# Side-Chain Swaps in a Minibinder for Endoribonuclease L-PSP

The target was endoribonuclease L-PSP from Alphaproteobacteria.

Target sequence: MPEGVEDQVRSAFEKIGSVLAEAGLGHDAIVEMTTYHVGIEDHFDLFNEIRCEYVTEPFPAWTAVEVASLRRPGAIVEIRVIASSV

Starting binder: MELSEELKEAIREAESKAGDREAYLNALAEIFRLPLSEEEKEEVFDELARLEYVRYLILIHYVIGPGGEGEFYARIYERDEDGELVRIERWEN

Here is the predicted structure of the unmutated complex.
Amino acid sequence: MPEGVEDQVRSAFEKIGSVLAEAGLGHDAIVEMTTYHVGIEDHFDLFNEIRCEYVTEPFPAWTAVEVASLRRPGAIVEIRVIASSV
Amino acid sequence: MELSEELKEAIREAESKAGDREAYLNALAEIFRLPLSEEEKEEVFDELARLEYVRYLILIHYVIGPGGEGEFYARIYERDEDGELVRIERWEN
Repeated sequence: MPEGVEDQVRSAFEKIGSVLAEAGLGHDAIVEMTTYHVGIEDHFDLFNEIRCEYVTEPFPAWTAVEVASLRRPGAIVEIRVIASSV
Repeated sequence: MELSEELKEAIREAESKAGDREAYLNALAEIFRLPLSEEEKEEVFDELARLEYVRYLILIHYVIGPGGEGEFYARIYERDEDGELVRIERWEN
């Protein structure tokens, strides 16, 4: 497995989790996730394996798309999440 | 506000489930499974922030590249103990 890609994906979910944790929430509070991939066919299976380590039931709506590029040079994934609690 | 009546009704249904965390979260997920434009998702997000029972509504963008350094943005709505809505934005590059 490419170490750089795995580390990048884990760092993203860890950072998302740290922000949610400031509100007392976990990844299971995510209701919507949109992911934008450069080279989706090359990395999607690895991304999904790591996502499953963090995102569990109740599952969010998830849309994954291929894009030509991301504005940050060399970026391979952008993750947008929406989370909520009552 | 330009949300359709279908979306408005879906948001009201999610609010009606605020007493059951899992039902509430599932209802929100169903709204976002609709074929919404990015603009519509932002409008849904802003409308959800107005609901009295919502304690937190959080949007996070994270872009990461091969250096390990990422671009991060968060918009957080939190209802404080007095019932007042507080909006916090964070931006890290």

All structures and outcomes below were computed, and none was confirmed by experiment.

## 1. Tyr56Thr

Binder Tyr56, on the first strand, packed against target Ala23 and made backbone hydrogen bonds with Ser84 and Ser85. In predicted binding, Tyr56Thr had the advantage over the starting design and became the baseline. Threonine kept the backbone bonds, packed against target Leu25 and added a hydrogen bond to Ser85. Its hydroxyl and strand-favoring branched shape probably suited this site.

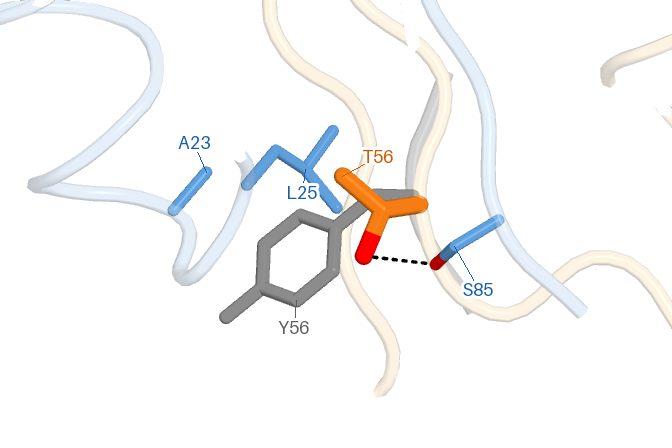
Tyr56Thr with target Ala23, Leu25 and Ser85, with the old side chain gray, the new one orange and target residues blue. Here and below, any dashes link polar atoms that lie close in one sampled model; a bond that most other predictions lack is treated as absent in the text.

## 2. Ile64Leu

Farther along that strand, binder Ile64 touched target Gln8, Val9, Ala12 and Val77. With leucine in place, the binder was predicted to match the baseline, which was retained. Leucine traded target Ala12 for Ile76 and kept the backbone bond to Val77, apparently an even exchange.

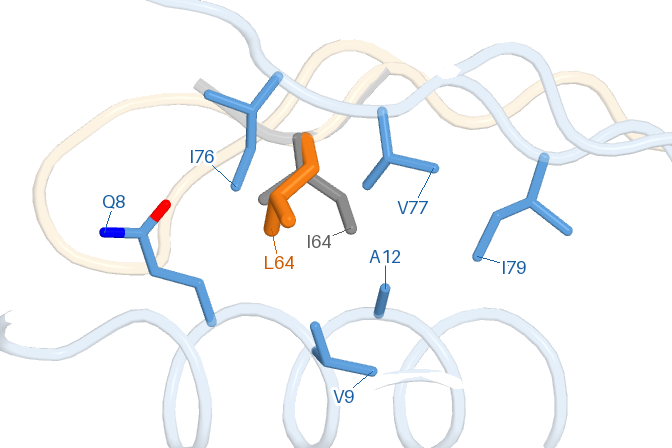
Ile64Leu with target Gln8, Val9, Ala12, Ile76 and Val77.

## 3. Leu28Glu, Gly70Asp and Arg90Glu

Binder Leu28, in the second helix, lay against target Val31; Gly70 grazed target Arg72; and Arg90 formed a salt bridge with target Glu22, near Lys15. Together, the swaps did not appreciably alter the predicted association and were set aside. Binder Glu28 still touched target Val31 and hydrogen-bonded to Ser84, while binder Tyr24 lost its bond to that serine. Binder Asp70 made only glancing contacts, and Glu90 no steady ones. Gains and losses may have canceled.

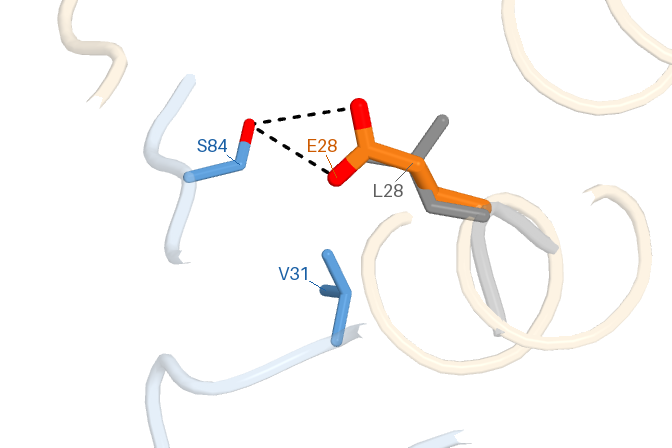
Leu28Glu with target Val31 and Ser84.

## 4. Leu25Tyr, Phe32Gln and Leu57Gly

In the binder's second helix, Leu25 touched target Val31 and Pro58, and Phe32 touched Val31, Glu32 and Ile82. Binder Leu57 only brushed target residues 82–84. Predicted binding trailed far behind the baseline, and the variant was discarded. No reliable bound arrangement emerged. Crowding by tyrosine, loss of phenylalanine's nonpolar surface or a strand loosened by glycine could each have contributed.

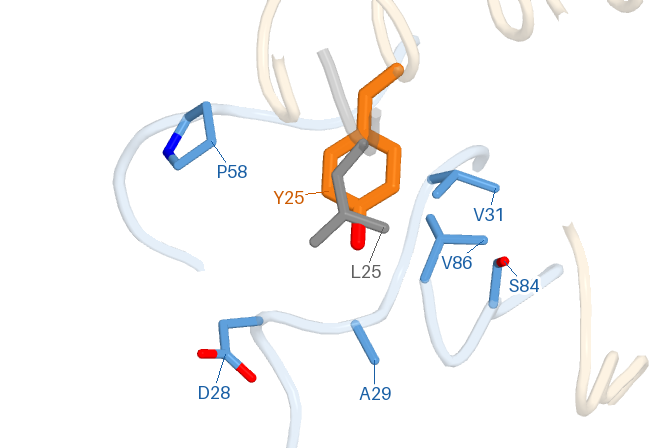
Leu25Tyr with target Val31, Pro58 and neighboring residues.

## 5. Asn26Pro

Binder Asn26, also in the second helix, lay at the fringe of target Pro58. The predicted advantage went to the baseline, so the swap was dropped. Proline packed against target Pro58, but binder Glu22 and Leu25 lost contact with it. Lacking a backbone amide hydrogen, proline probably distorted the helix.

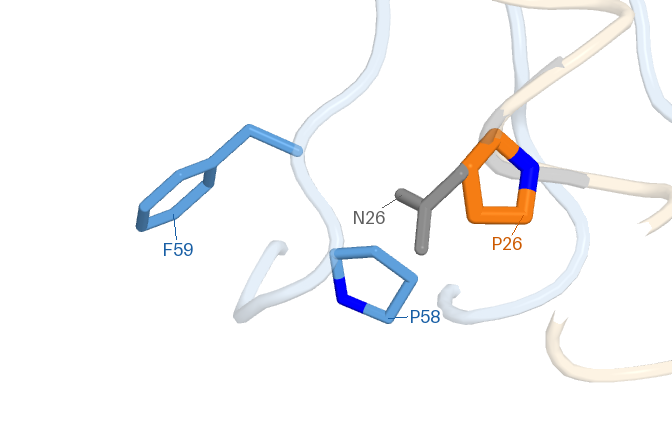
Asn26Pro with target Pro58 and Phe59.

## 6. Glu38Ile

Binder Glu38, in the third helix, hydrogen-bonded to target Tyr36 and formed a salt bridge with Arg80. With isoleucine, the binder matched the baseline in modeled binding, and the swap was not kept. Both interactions disappeared, but binder Glu42 and His61 engaged target Arg80, possibly compensating.

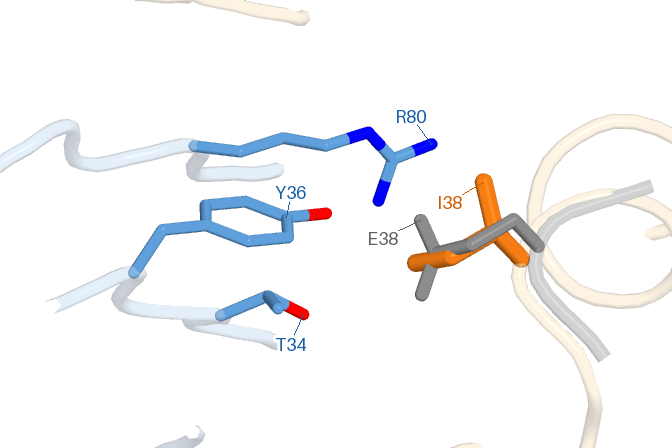
Glu38Ile with target Thr34, Tyr36 and Arg80.

## 7. Ile60Lys

Binder Ile60, midway along the first strand, packed against target Ile16, Val19, Leu20 and Val81. Lysine weakened the predicted association and was rejected. The backbone bond to target Val81 survived, but contact with Val19 and Leu20 did not. A flexible, charged side chain was probably a poor fit for this hydrophobic patch.

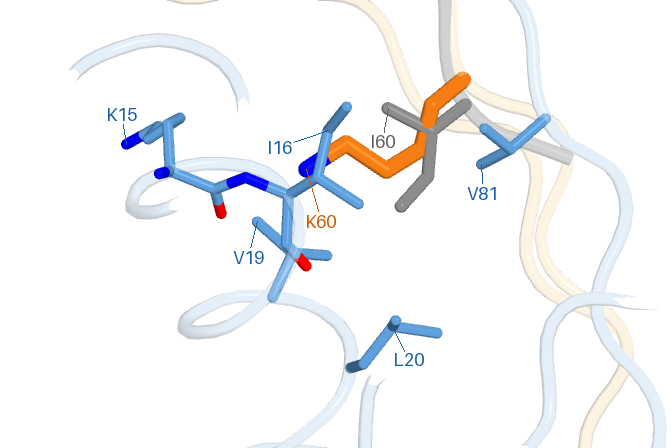
Ile60Lys with target Ile16, Val19, Leu20 and Val81.

## 8. Leu25Ile, Arg55Leu and Ile64Val

Binder Leu25 touched target Val31 and Pro58, Arg55 paired with target Ser85 and touched Val86, and Ile64 reached target Gln8, Val9, Ala12 and Val77. The variant's predicted binding trailed that of the baseline, which stood. Binder Ile25 added target Ala29, and Leu55 preserved the old contacts. Binder Val64, however, lost target Val9 and Val77, including the backbone bond. That shortening was a plausible cause, although it was not tested alone.

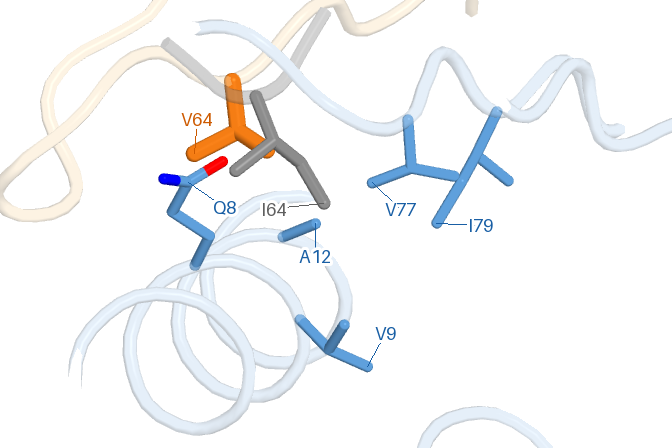
Ile64Val with target Gln8, Val9, Ala12 and Val77.

## 9. Gly65Ala

Binder Gly65, late in the first strand, lightly touched target Gln8, Arg72 and Ala75. Against the baseline, alanine gave a predicted tie and was not adopted. It packed against target Arg72 while binder Val63 lost that contact, suggesting little net gain.

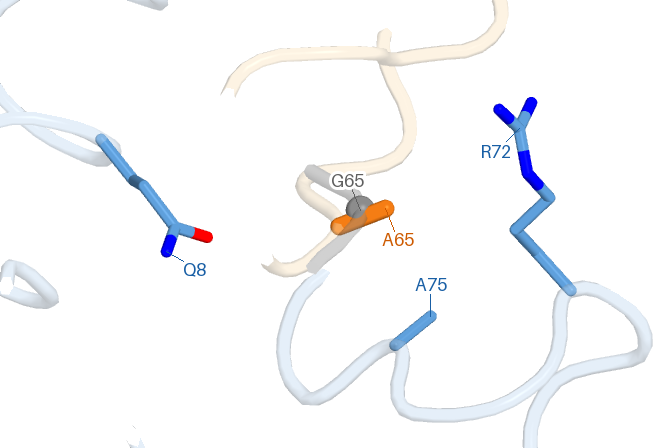
Gly65Ala with target Gln8, Arg72 and Ala75.

## 10. Lys41Asn

Binder Lys41, in the third helix, formed a salt bridge with target Glu32 and a hydrogen bond with Thr34, but sat near positively charged Arg80. With asparagine, the binder was expected to match the baseline, so lysine stayed. Asparagine hydrogen-bonded to target Arg80, which lost its salt bridge to binder Glu38. Relief of charge repulsion may have offset the lost bonds.

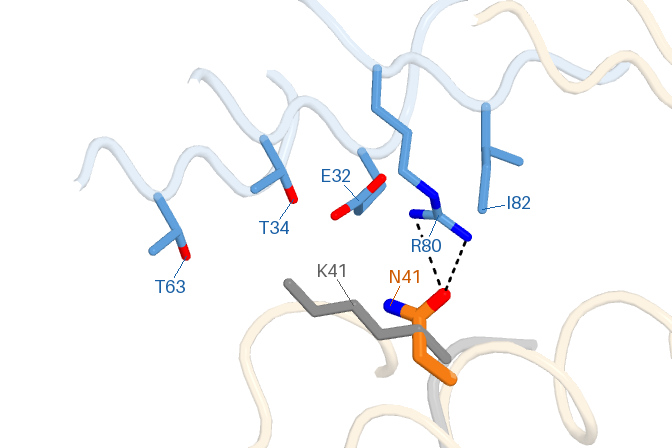
Lys41Asn with target Glu32, Thr34 and Arg80.

## 11. Tyr62Asp

Binder Tyr62, on the first strand, touched target Ala12, Lys15 and Ile16 and paired through its backbone with Ile79. Aspartate left the predicted association essentially unaltered and was not carried forward. It retained all these contacts, suggesting that the aromatic ring was dispensable.

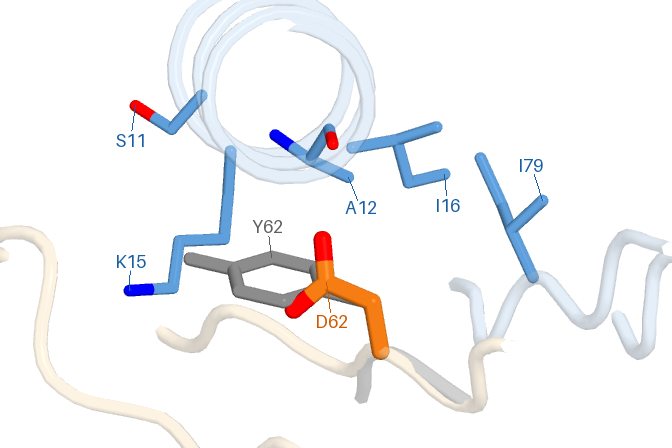
Tyr62Asp with target Ala12, Lys15, Ile16 and Ile79.

## 12. Ala10Leu, Ala29Val and His61Arg

Binder Ala10, in the first helix, had no steady target contact. Binder Ala29 touched target Pro60, while His61 hydrogen-bonded to target Glu78 and packed against Arg80. Predicted binding surpassed that of the baseline, and all three swaps were adopted. Binder Leu10 stayed clear of the target, Val29 additionally reached target Val31, and Arg61 formed a salt bridge with target Glu78, despite nearby Arg80. Binder Glu42 also paired with that arginine. Fuller packing and charge pairing may both have helped, but no swap could be credited individually.

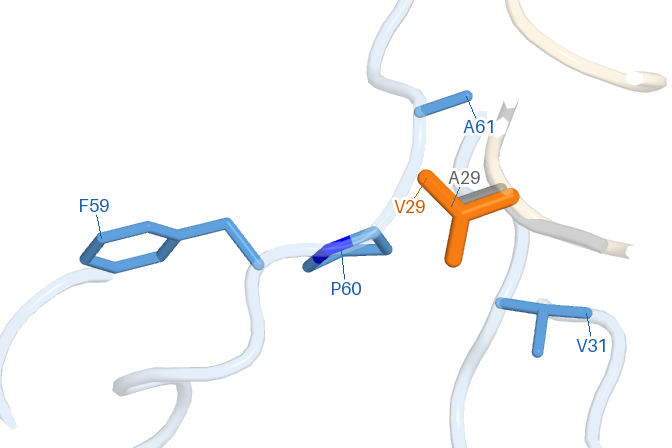
Ala29Val with target Val31, Phe59, Pro60 and Ala61.

## 13. Gly70Ser

Binder Gly70, on the second strand, made only marginal contact with target Arg72. The predicted advantage went to the serine variant, which became the baseline. Serine was just as peripheral, so the contacts did not explain the improvement.

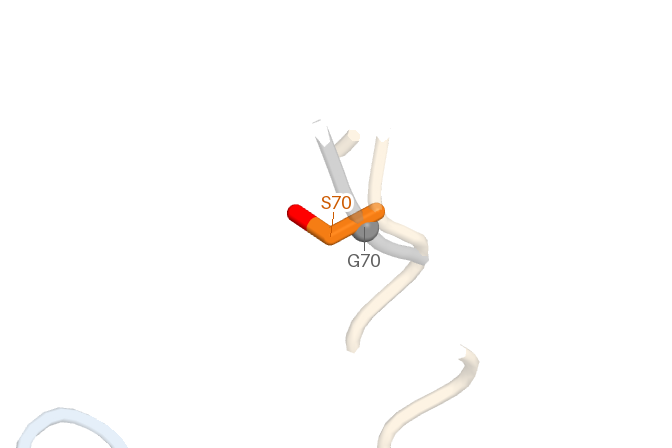
Gly70Ser, with no target residue close enough to be drawn.

## 14. Leu57Ala

Binder Leu57, on the first strand, skimmed target Ile82, Ala83 and Ser84. With alanine, the binder matched the baseline in predicted binding, and leucine was retained. Alanine still brushed the latter two residues, suggesting that the larger side chain contributed little to the interface.

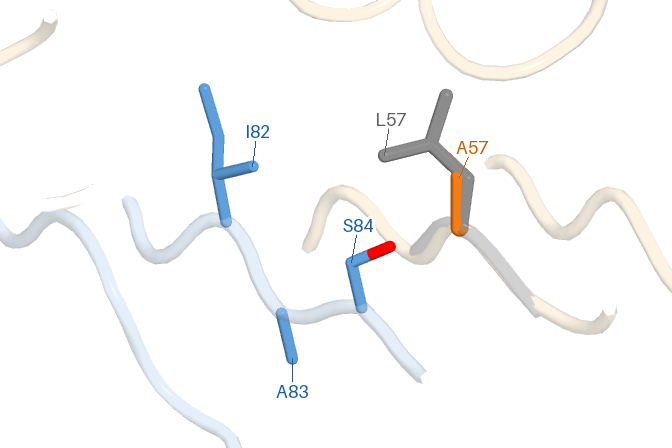
Leu57Ala with target Ile82, Ala83 and Ser84.

## 15. Glu89Asp

Binder Glu89, on the third strand, made no lasting target contact. Aspartate did not noticeably alter the modeled association and was set aside. It also stayed off the target, which probably explained the neutral result.

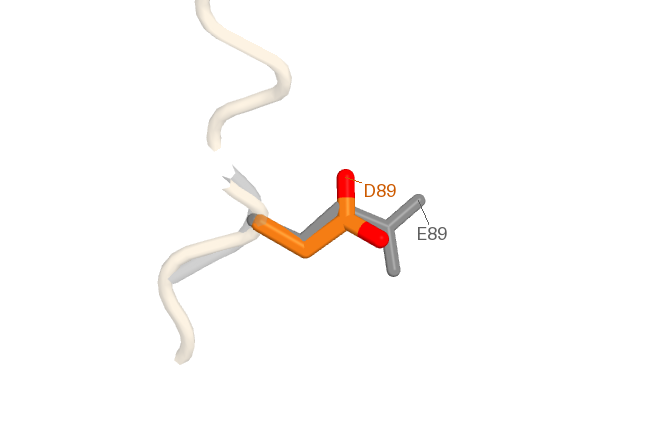
Glu89Asp, with no target residue near enough to be drawn.

## 16. Lys17Leu, Phe72Leu and Glu78Arg

Binder Lys17 had no steady target contact. On the binder's second strand, Phe72 packed against target Lys15 and Val19, and Glu78 grazed target Ala23. Predicted binding resembled that of the baseline, which was kept. Binder Leu17 remained uninvolved, and Leu72 preserved both contacts, apparently standing in for the ring. Binder Arg78 touched target Ala23 and hydrogen-bonded to the backbone of Glu22, without an evident net benefit.

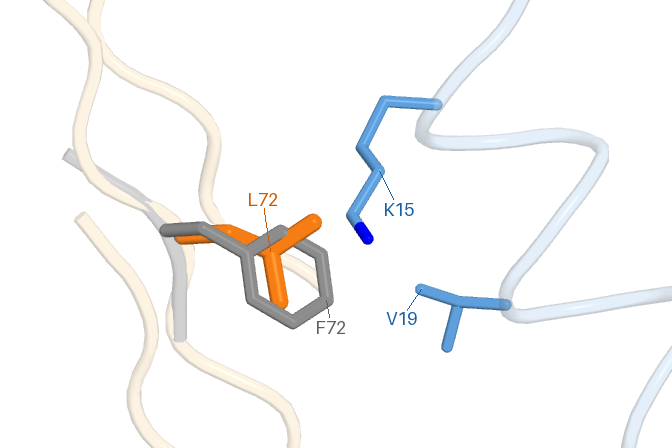
Phe72Leu with target Lys15 and Val19.

## 17. Leu59Ile, Val63Arg and Ser70Gln

Binder Leu59 packed against target Arg80 and Ile82, Val63 touched target Glu78, and Ser70 grazed target Arg72. The predicted advantage lay with the baseline, and the swaps were dropped. Binder Ile59 kept its contacts, and Gln70 bonded to the backbone of target Ser11. Binder Arg63 approached target Arg71, while the salt bridge from binder Arg61 to target Glu78 disappeared and binder Ile64 lost packing. Crowded positive charges were a possible cause, though no swap was isolated.

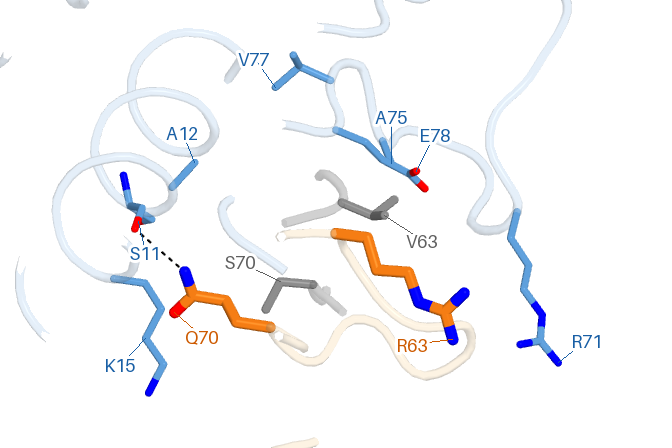
Val63Arg and Ser70Gln with target Ser11, Arg71, Glu78 and neighboring residues.

## The resulting design

The best design was variant 13, carrying Ala10Leu, Ala29Val, Tyr56Thr, His61Arg and Gly70Ser. It had a confidently modeled interface and was predicted to bind far better than the starting design.

Final binder: MELSEELKELIREAESKAGDREAYLNALVEIFRLPLSEEEKEEVFDELARLEYVRTLILIRYVIGPGGESEFYARIYERDEDGELVRIERWEN

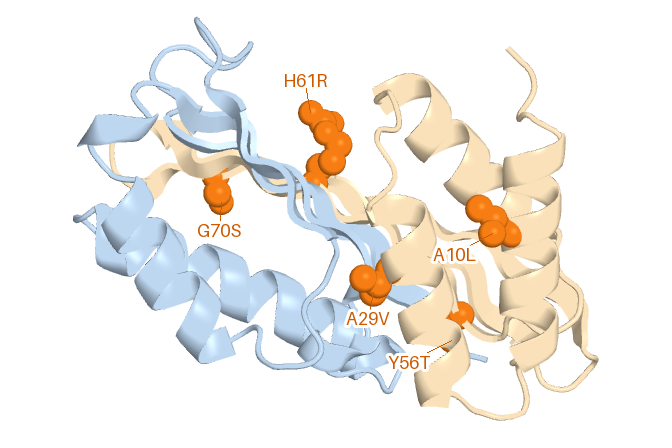
The final complex, with the target pale blue, the binder pale orange and side chains that differ from the start as orange spheres.

## What the predictions favored

The predictions favored a binder strand, residues 55–64, paired through its backbone with target residues 76–85. Along it, they favored threonine at 56 beside target Ser85, a hydrophobic residue at 60 against Ile16, Val19, Leu20 and Val81, and isoleucine or leucine at 64. The best design also covered target Val31, Pro60 and Ile82 with nonpolar helix residues at 25, 28, 29 and 32, and paired binder Arg61 with target Glu78, though these contributions were not isolated. Serine was preferred to glycine at binder position 70, for unclear reasons, while positions 38, 41, 57, 62, 65 and 89 tolerated the swaps tried.

The predictions argued against lysine at binder position 60 and proline at 26. Less certainly, because the swaps came in groups, they discouraged valine at 64, arginine at 63, and changing Leu25, Phe32 and Leu57 together to tyrosine, glutamine and glycine.